# Mutating a nanobody against a fungal EF-hand protein

The target, an EF-hand domain-containing protein from Physalacriaceae: MPARLLDEEGDITPEFEAALRVMFAKYASPSSNTLSRAQIQQYFLDTNGVPSPDSEIDEIMEFMDIDEDTGNLTFGGFMQIYQLQTENDEAETWKDLEKHGYNRDLQQN

The starting nanobody: QVQLVESGGGSVQAGGSLRLSCAASGSVSSLMMIGWYRQAPGKQRELVAAIKVGDILEYADFVKGRFTISRDNAKNTVYLQMNSLKPEDTAVYYCKAKLLKKLGGYRIIHYWGQGTQVTVSS

Here is the predicted structure of the unmutated complex.
Amino acid sequence: MPARLLDEEGDITPEFEAALRVMFAKYASPSSNTLSRAQIQQYFLDTNGVPSPDSEIDEIMEFMDIDEDTGNLTFGGFMQIYQLQTENDEAETWKDLEKHGYNRDLQQN
Amino acid sequence: QVQLVESGGGSVQAGGSLRLSCAASGSVSSLMMIGWYRQAPGKQRELVAAIKVGDILEYADFVKGRFTISRDNAKNTVYLQMNSLKPEDTAVYYCKAKLLKKLGGYRIIHYWGQGTQVTVSS
């Protein structure tokens, strides 16, 4: 059975959070530990093969947790995205994890 | 695949109250946003109130203090309690939801209800 992404309460499991933290850190600025709009677009390009429309990034920045000083996406906001996506379409989240080198046990090869 | 059905609209005199309901076919806690917009004749559709990720509530400036948005996750229903109604509140009220479904591309899907009429007479 694949590793569990969400617990009974719908919250991200520790194993899934750990994977997300590695994925986030790959793109985030070391000094701020946040993702700028350009870094989010690079994440989408690498993960999906195409960038996202600017209007979709605008909605992410409006509704997810951001760092108020920079206007950039926090790790908390990144987790909010994946909690919502996984609740609504877990298969898409597994595709993203596989793209970033994770198997169904949430281990890197 | 979210369907939104509004109810509770009607006619009241100024100063009166109405409670709007929006029944959703999916879980309201998994939505990026769910809330209410309104459109008066000759005007553009405008936000009234919303519940956002993390249970963050947002109200338009014109609503402050008179309307309260809430939800009942067990019933997949969002409510708008409207008190101290004014003739200026006359509009069609629409339920709106935003669903985050797919990373990148068209990952945010917008759903609208058909609307419910609210008429406030002086």

Numbering is sequential along each chain, without an antibody scheme. The site is mostly helical, mixing the target's hydrophobic F44, I60, F63, I81 and L84 with its acidic E56, E59, E87 and E92. The nanobody's CDR1 and CDR2 meet at target F63, while CDR3 reaches target F44, E56, E59 and E92. All structures and outcomes here are computed, and none comes from an assay.

## L100R+L103V

Where L100R+L103V is made, predicted affinity drops far below that of the starting design. Binder L100 originally rests on target Q85, and binder L103 on target F44. The mutant has no reliable pose, so the cause is uncertain, though a charge at position 100 may suit these partly hydrophobic surroundings poorly.

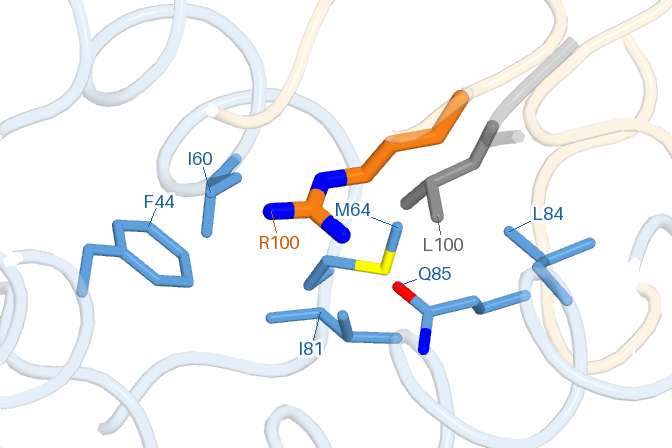
L100R is shown with target I60, I81, L84 and Q85, the old side chain in gray, the new in orange and the target's residues in blue. Here and below, any dashes link polar atoms that lie close in one sampled model; a bond that most other predictions lack is treated as absent in the text.

## R107K+I108T

For R107K+I108T, the predicted effect on binding is unfavorable. In the current lead, the backbone of binder R107 hydrogen-bonds to target E56, and binder I108 lies against target E56 and E59. The mutant cannot be placed with confidence, and either mutation could be responsible.

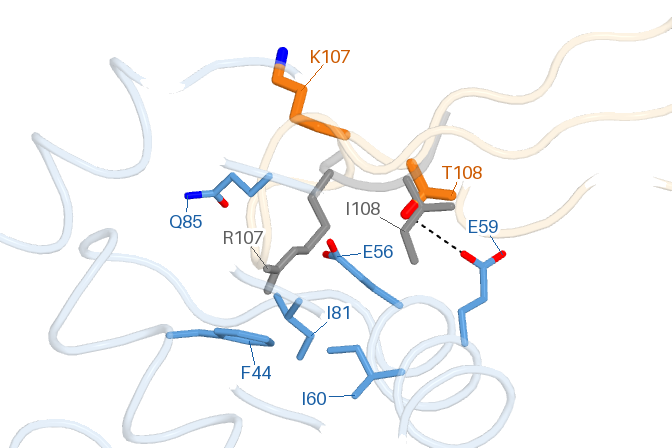
R107K+I108T is shown with target E56, E59 and I60.

## G105S

If G105S is introduced, binding is expected to stay about the same. The glycine's backbone hydrogen bond to target E56 gives way to glancing contacts around target V50, S52 and P53. The starting design remains the current lead.

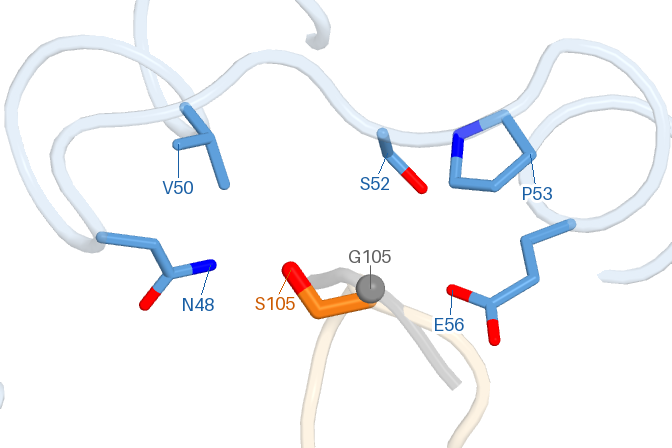
G105S is shown with target V50, S52, P53 and E56.

## K101G+I108D

The binder bearing K101G+I108D is predicted to fall far short of the current lead, and has no dependable pose. Binder K101 only grazes the target, but glycine could loosen CDR3. Aspartate at binder position 108 may also be repelled by target E56 and E59.

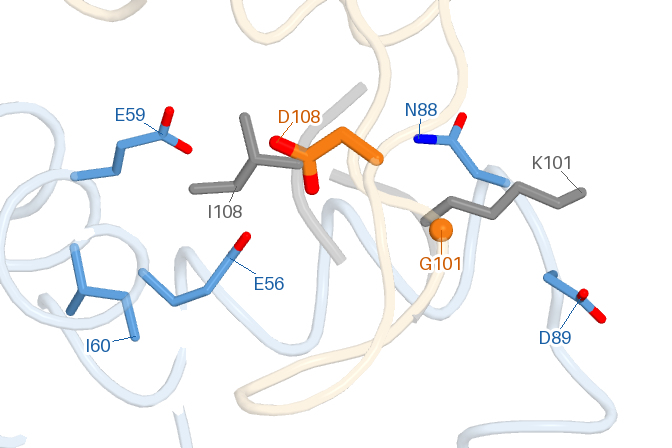
K101G+I108D is shown with target E56, E59, N88 and D89.

## L99M+I108Y

In the modelled complex, L99M+I108Y binds much less favorably than the current lead. Binder L99 normally touches target N88, while tyrosine may be too large for the isoleucine's place against target E56 and E59. With the pose uncertain, that remains a guess.

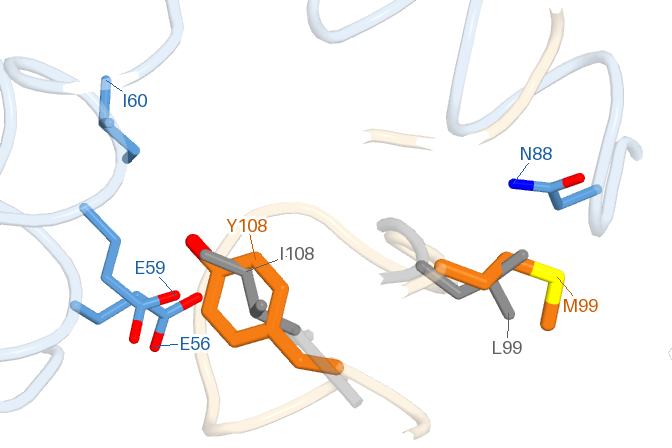
L99M+I108Y is shown with target E56, E59, I60 and N88.

## L103H

With L103H, predicted affinity climbs sharply, and this mutant becomes the current lead. The leucine lies on target F44, with backbone hydrogen bonds to target N48 and Q85, whereas the histidine keeps no steady contact.

The gain probably comes from a resettled interface. Binder M32 trades target E59 for L84, binder L100 trades target Q85 for I60, and binder Y106 also reaches I60, while binder L99 leaves target N88. Nonpolar partners thus replace polar ones.

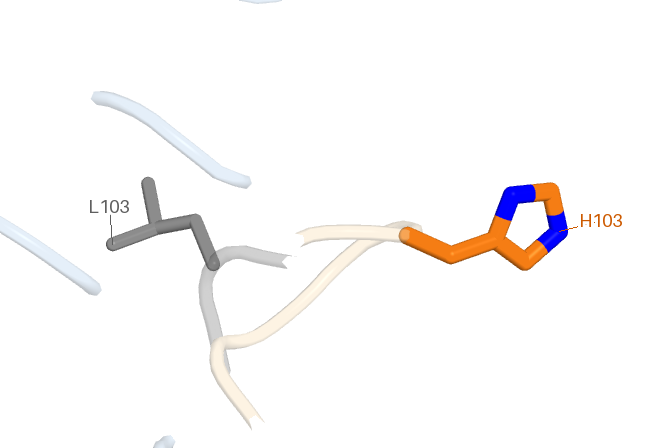
L103H is shown with the old binder laid onto the new pose.

## S29T+G105A

The computed verdict on S29T+G105A is favorable, and both mutations are carried forward. Binder T29 hydrogen-bonds to target E87, which the serine only brushes, and binder A105 settles against target S52. Binder K102 also gains a salt bridge to target E92. Alanine may steady the loop, but the two contributions cannot be separated.

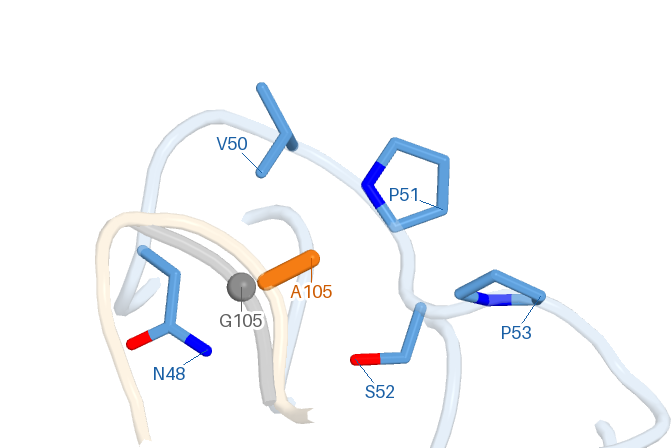
G105A is shown with target V50, P51, S52 and P53.

## K98L+A105F

If K98L+A105F is introduced, predicted binding hardly changes, and the current lead stands. Binder position 98 keeps its contact with target F63 but loses the salt bridge to target E59. Binder F105 spreads over target V50, S52 and P53, and binder H110 hydrogen-bonds to target E59, so gains may offset the loss.

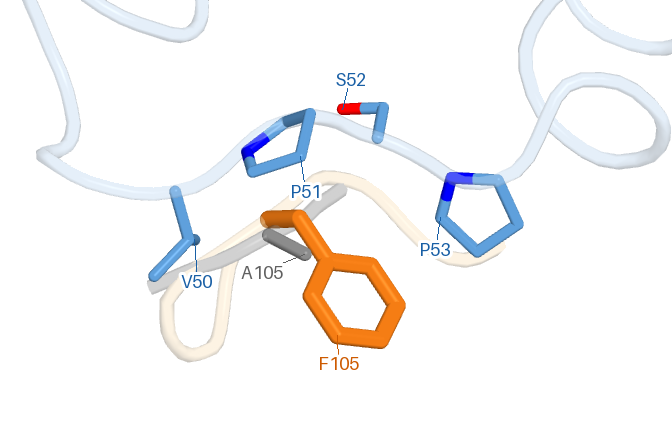
A105F is shown with target V50, P51, S52 and P53.

## Y106S

The binder bearing Y106S is predicted to underperform the current lead. The tyrosine sits against target F44, I60 and I81 and hydrogen-bonds to target Q85. Serine instead bonds to target E56, and binder L100 loses target I60. A small polar residue apparently cannot replace that hydrophobic packing.

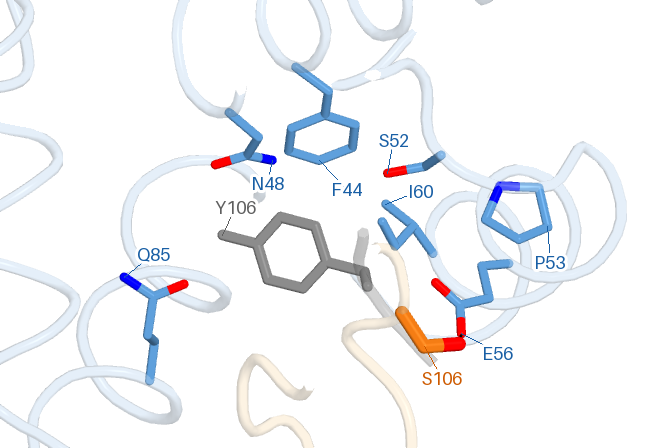
Y106S is shown with target F44, E56, I60 and Q85.

## K98W

In the model, K98W binds far less favorably than the current lead. Tryptophan still touches target F63, but a hydrogen bond replaces the salt bridge to target E59, and binder T29 and S30 lose target E87. Since leucine is tolerated here alongside A105F, bulk may matter more than the missing charge.

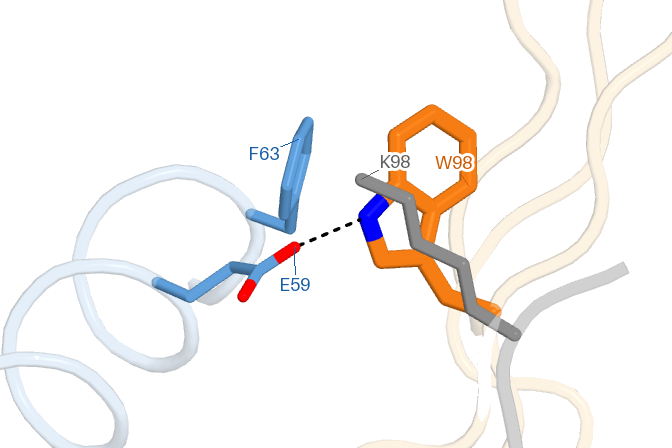
K98W is shown with target E59 and F63.

## L31N+K102S

Where L31N+K102S is made, computed affinity falls steeply, and no trustworthy pose emerges. Binder L31 scarcely meets the target, but binder K102 hydrogen-bonds to target N48 and forms salt bridges with target E92 and D96. Losing that lysine is a plausible cause, though this pair does not isolate it.

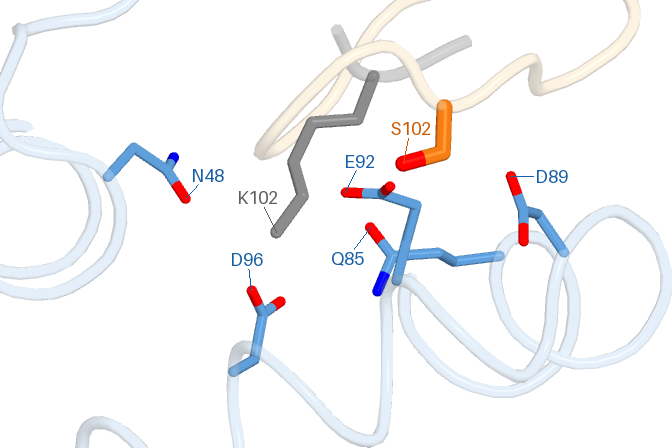
K102S is shown with target N48, E92 and D96.

## K102Y

For K102Y, the prediction is strongly unfavorable. The pose is again uncertain, but now only the lysine has changed. Both replacements at binder position 102 remove its charge, suggesting that target E92 and D96 need a positive partner.

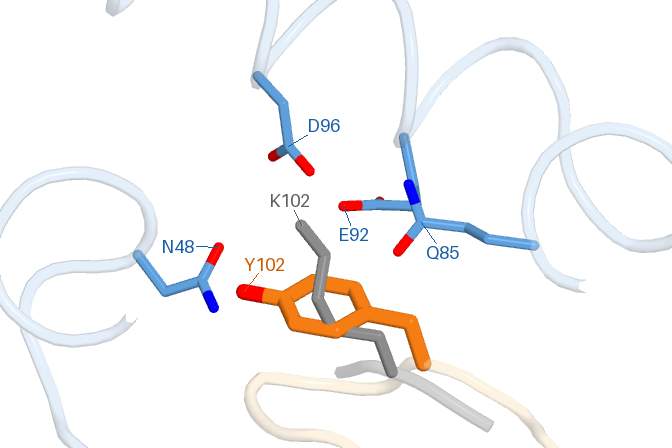
K102Y is shown with target N48, E92 and D96.

## Y106L

If Y106L is introduced, binding is expected to hold steady, and the current lead is kept. Leucine retains target F44 and I60 and the backbone hydrogen bond to target S52, while giving up target I81 and Q85. The ring and hydroxyl seem dispensable provided nonpolar packing remains.

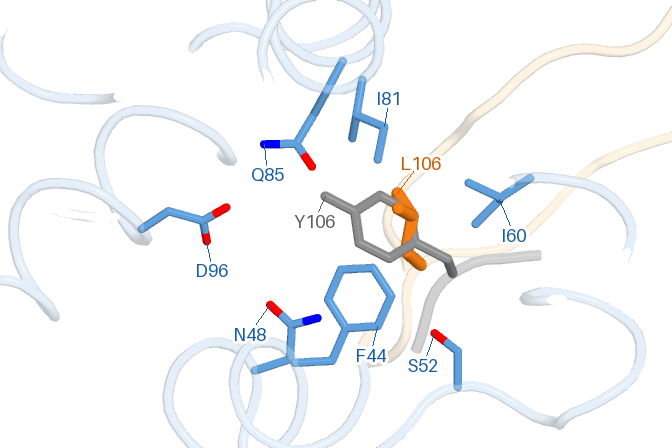
Y106L is shown with target F44, S52, I60 and Q85.

## T29Y+L31P

The binder bearing T29Y+L31P is predicted to match the current lead and is not retained. Binder position 29 loses its hydrogen bond to target E87, but binder S30 makes one instead, perhaps compensating. The proline, like the leucine, only skims target L84.

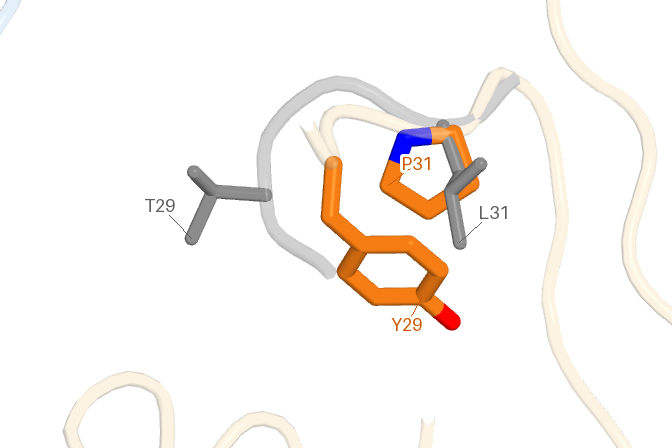
T29Y+L31P is shown with the old binder laid onto the new pose.

## Y106P+I108V

In the modelled complex, Y106P+I108V binds about as favorably as the current lead, which stays. Of the tyrosine's partners, proline keeps only target F44. Valine preserves the isoleucine's backbone bond to target E56 and its packing against target E59 and I60. Smaller nonpolar residues appear acceptable here.

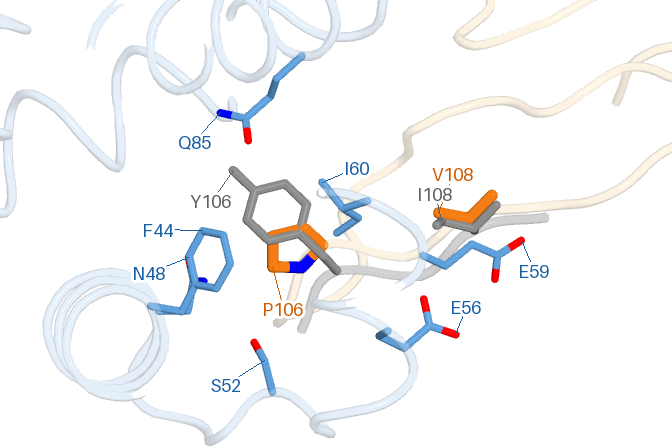
Y106P+I108V is shown with target F44, E56, E59 and I60.

## A105G+Y106T

With A105G+Y106T, predicted affinity declines. Both new residues make only faint contact, giving up target S52 and the hydrophobic patch around target F44. As with Y106S, binder M32 loses target L84 and binder L100 loses target I60. This fits a need for nonpolar character at position 106, although the glycine may contribute.

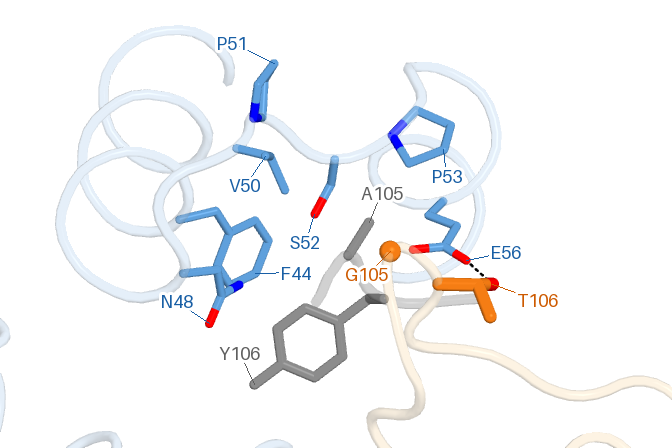
A105G+Y106T is shown with target F44, S52, P53 and E56.

## K52R+Y106L

The computed call on K52R+Y106L is favorable, making it the current lead. Binder R52 stays on target F63 and adds a hydrogen bond to the backbone of target E62. Binder L106 holds target F44, and binder R107 gains a salt bridge to target E56, while binder K102 loses its bridge to target E92. Because Y106L alone is neutral, the arginine probably supplies the gain, possibly in concert with the leucine.

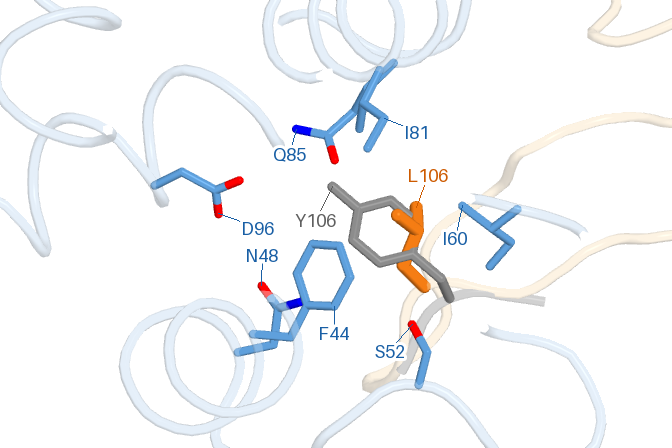
Y106L is shown with target F44, S52, I60 and Q85.

## A105P

If A105P is introduced, binding is expected to weaken. Proline presses on target V50, which the alanine only brushes, but binder I108 loses target I60 and binder T29 its hydrogen bond to target E87. As phenylalanine is tolerated here alongside K98L, backbone restriction is a likelier cause than size.

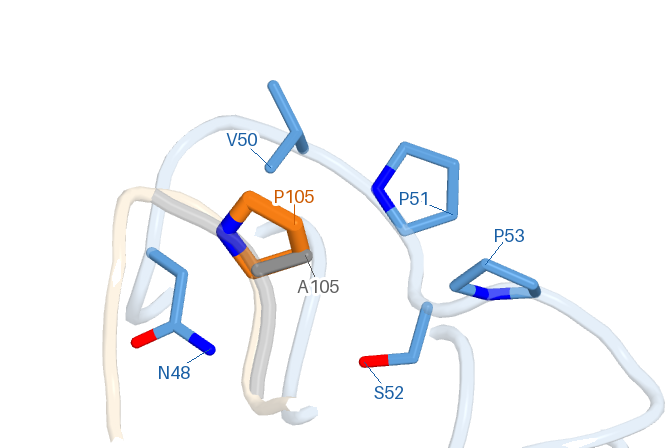
A105P is shown with target V50, P51, S52 and P53.

## The final design and what the target wants

The best design carries S29T+K52R+L103H+G105A+Y106L. It has a confidently modelled interface and is predicted to bind far better than the start.

Its sequence: QVQLVESGGGSVQAGGSLRLSCAASGSVTSLMMIGWYRQAPGKQRELVAAIRVGDILEYADFVKGRFTISRDNAKNTVYLQMNSLKPEDTAVYYCKAKLLKKHGALRIIHYWGQGTQVTVSS

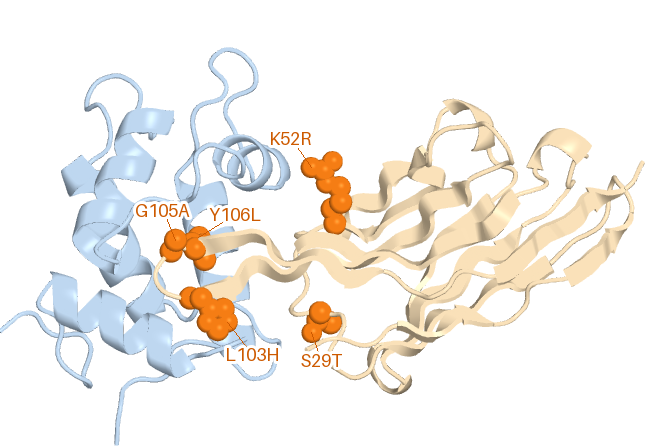
The final complex is shown with the target pale blue, the binder pale orange and the side chains that differ from the start as orange spheres.

The predictions favor a hydrophobic center. Binder M32 and M33 cover target F63, binder L100 meets target I60, I81 and L84, and a nonpolar residue at binder position 106 rests on target F44. Position 108 suits isoleucine or valine. At position 103, histidine is favored over leucine, apparently because it lets other residues settle onto this surface.

Around that center, they favor basic and hydrogen-bonding side chains: binder K102 near target E92 and D96, binder K98 at target E59, binder R107 at target E56, binder R52 at the backbone of target E62, and a CDR1 hydroxyl at target E87.

They argue against removing the binder's charge at position 102, small polar residues at 106, tryptophan at 98 and proline at 105. Arginine at 100 and threonine, aspartate or tyrosine at 108 also look risky, though each appears only alongside a second mutation.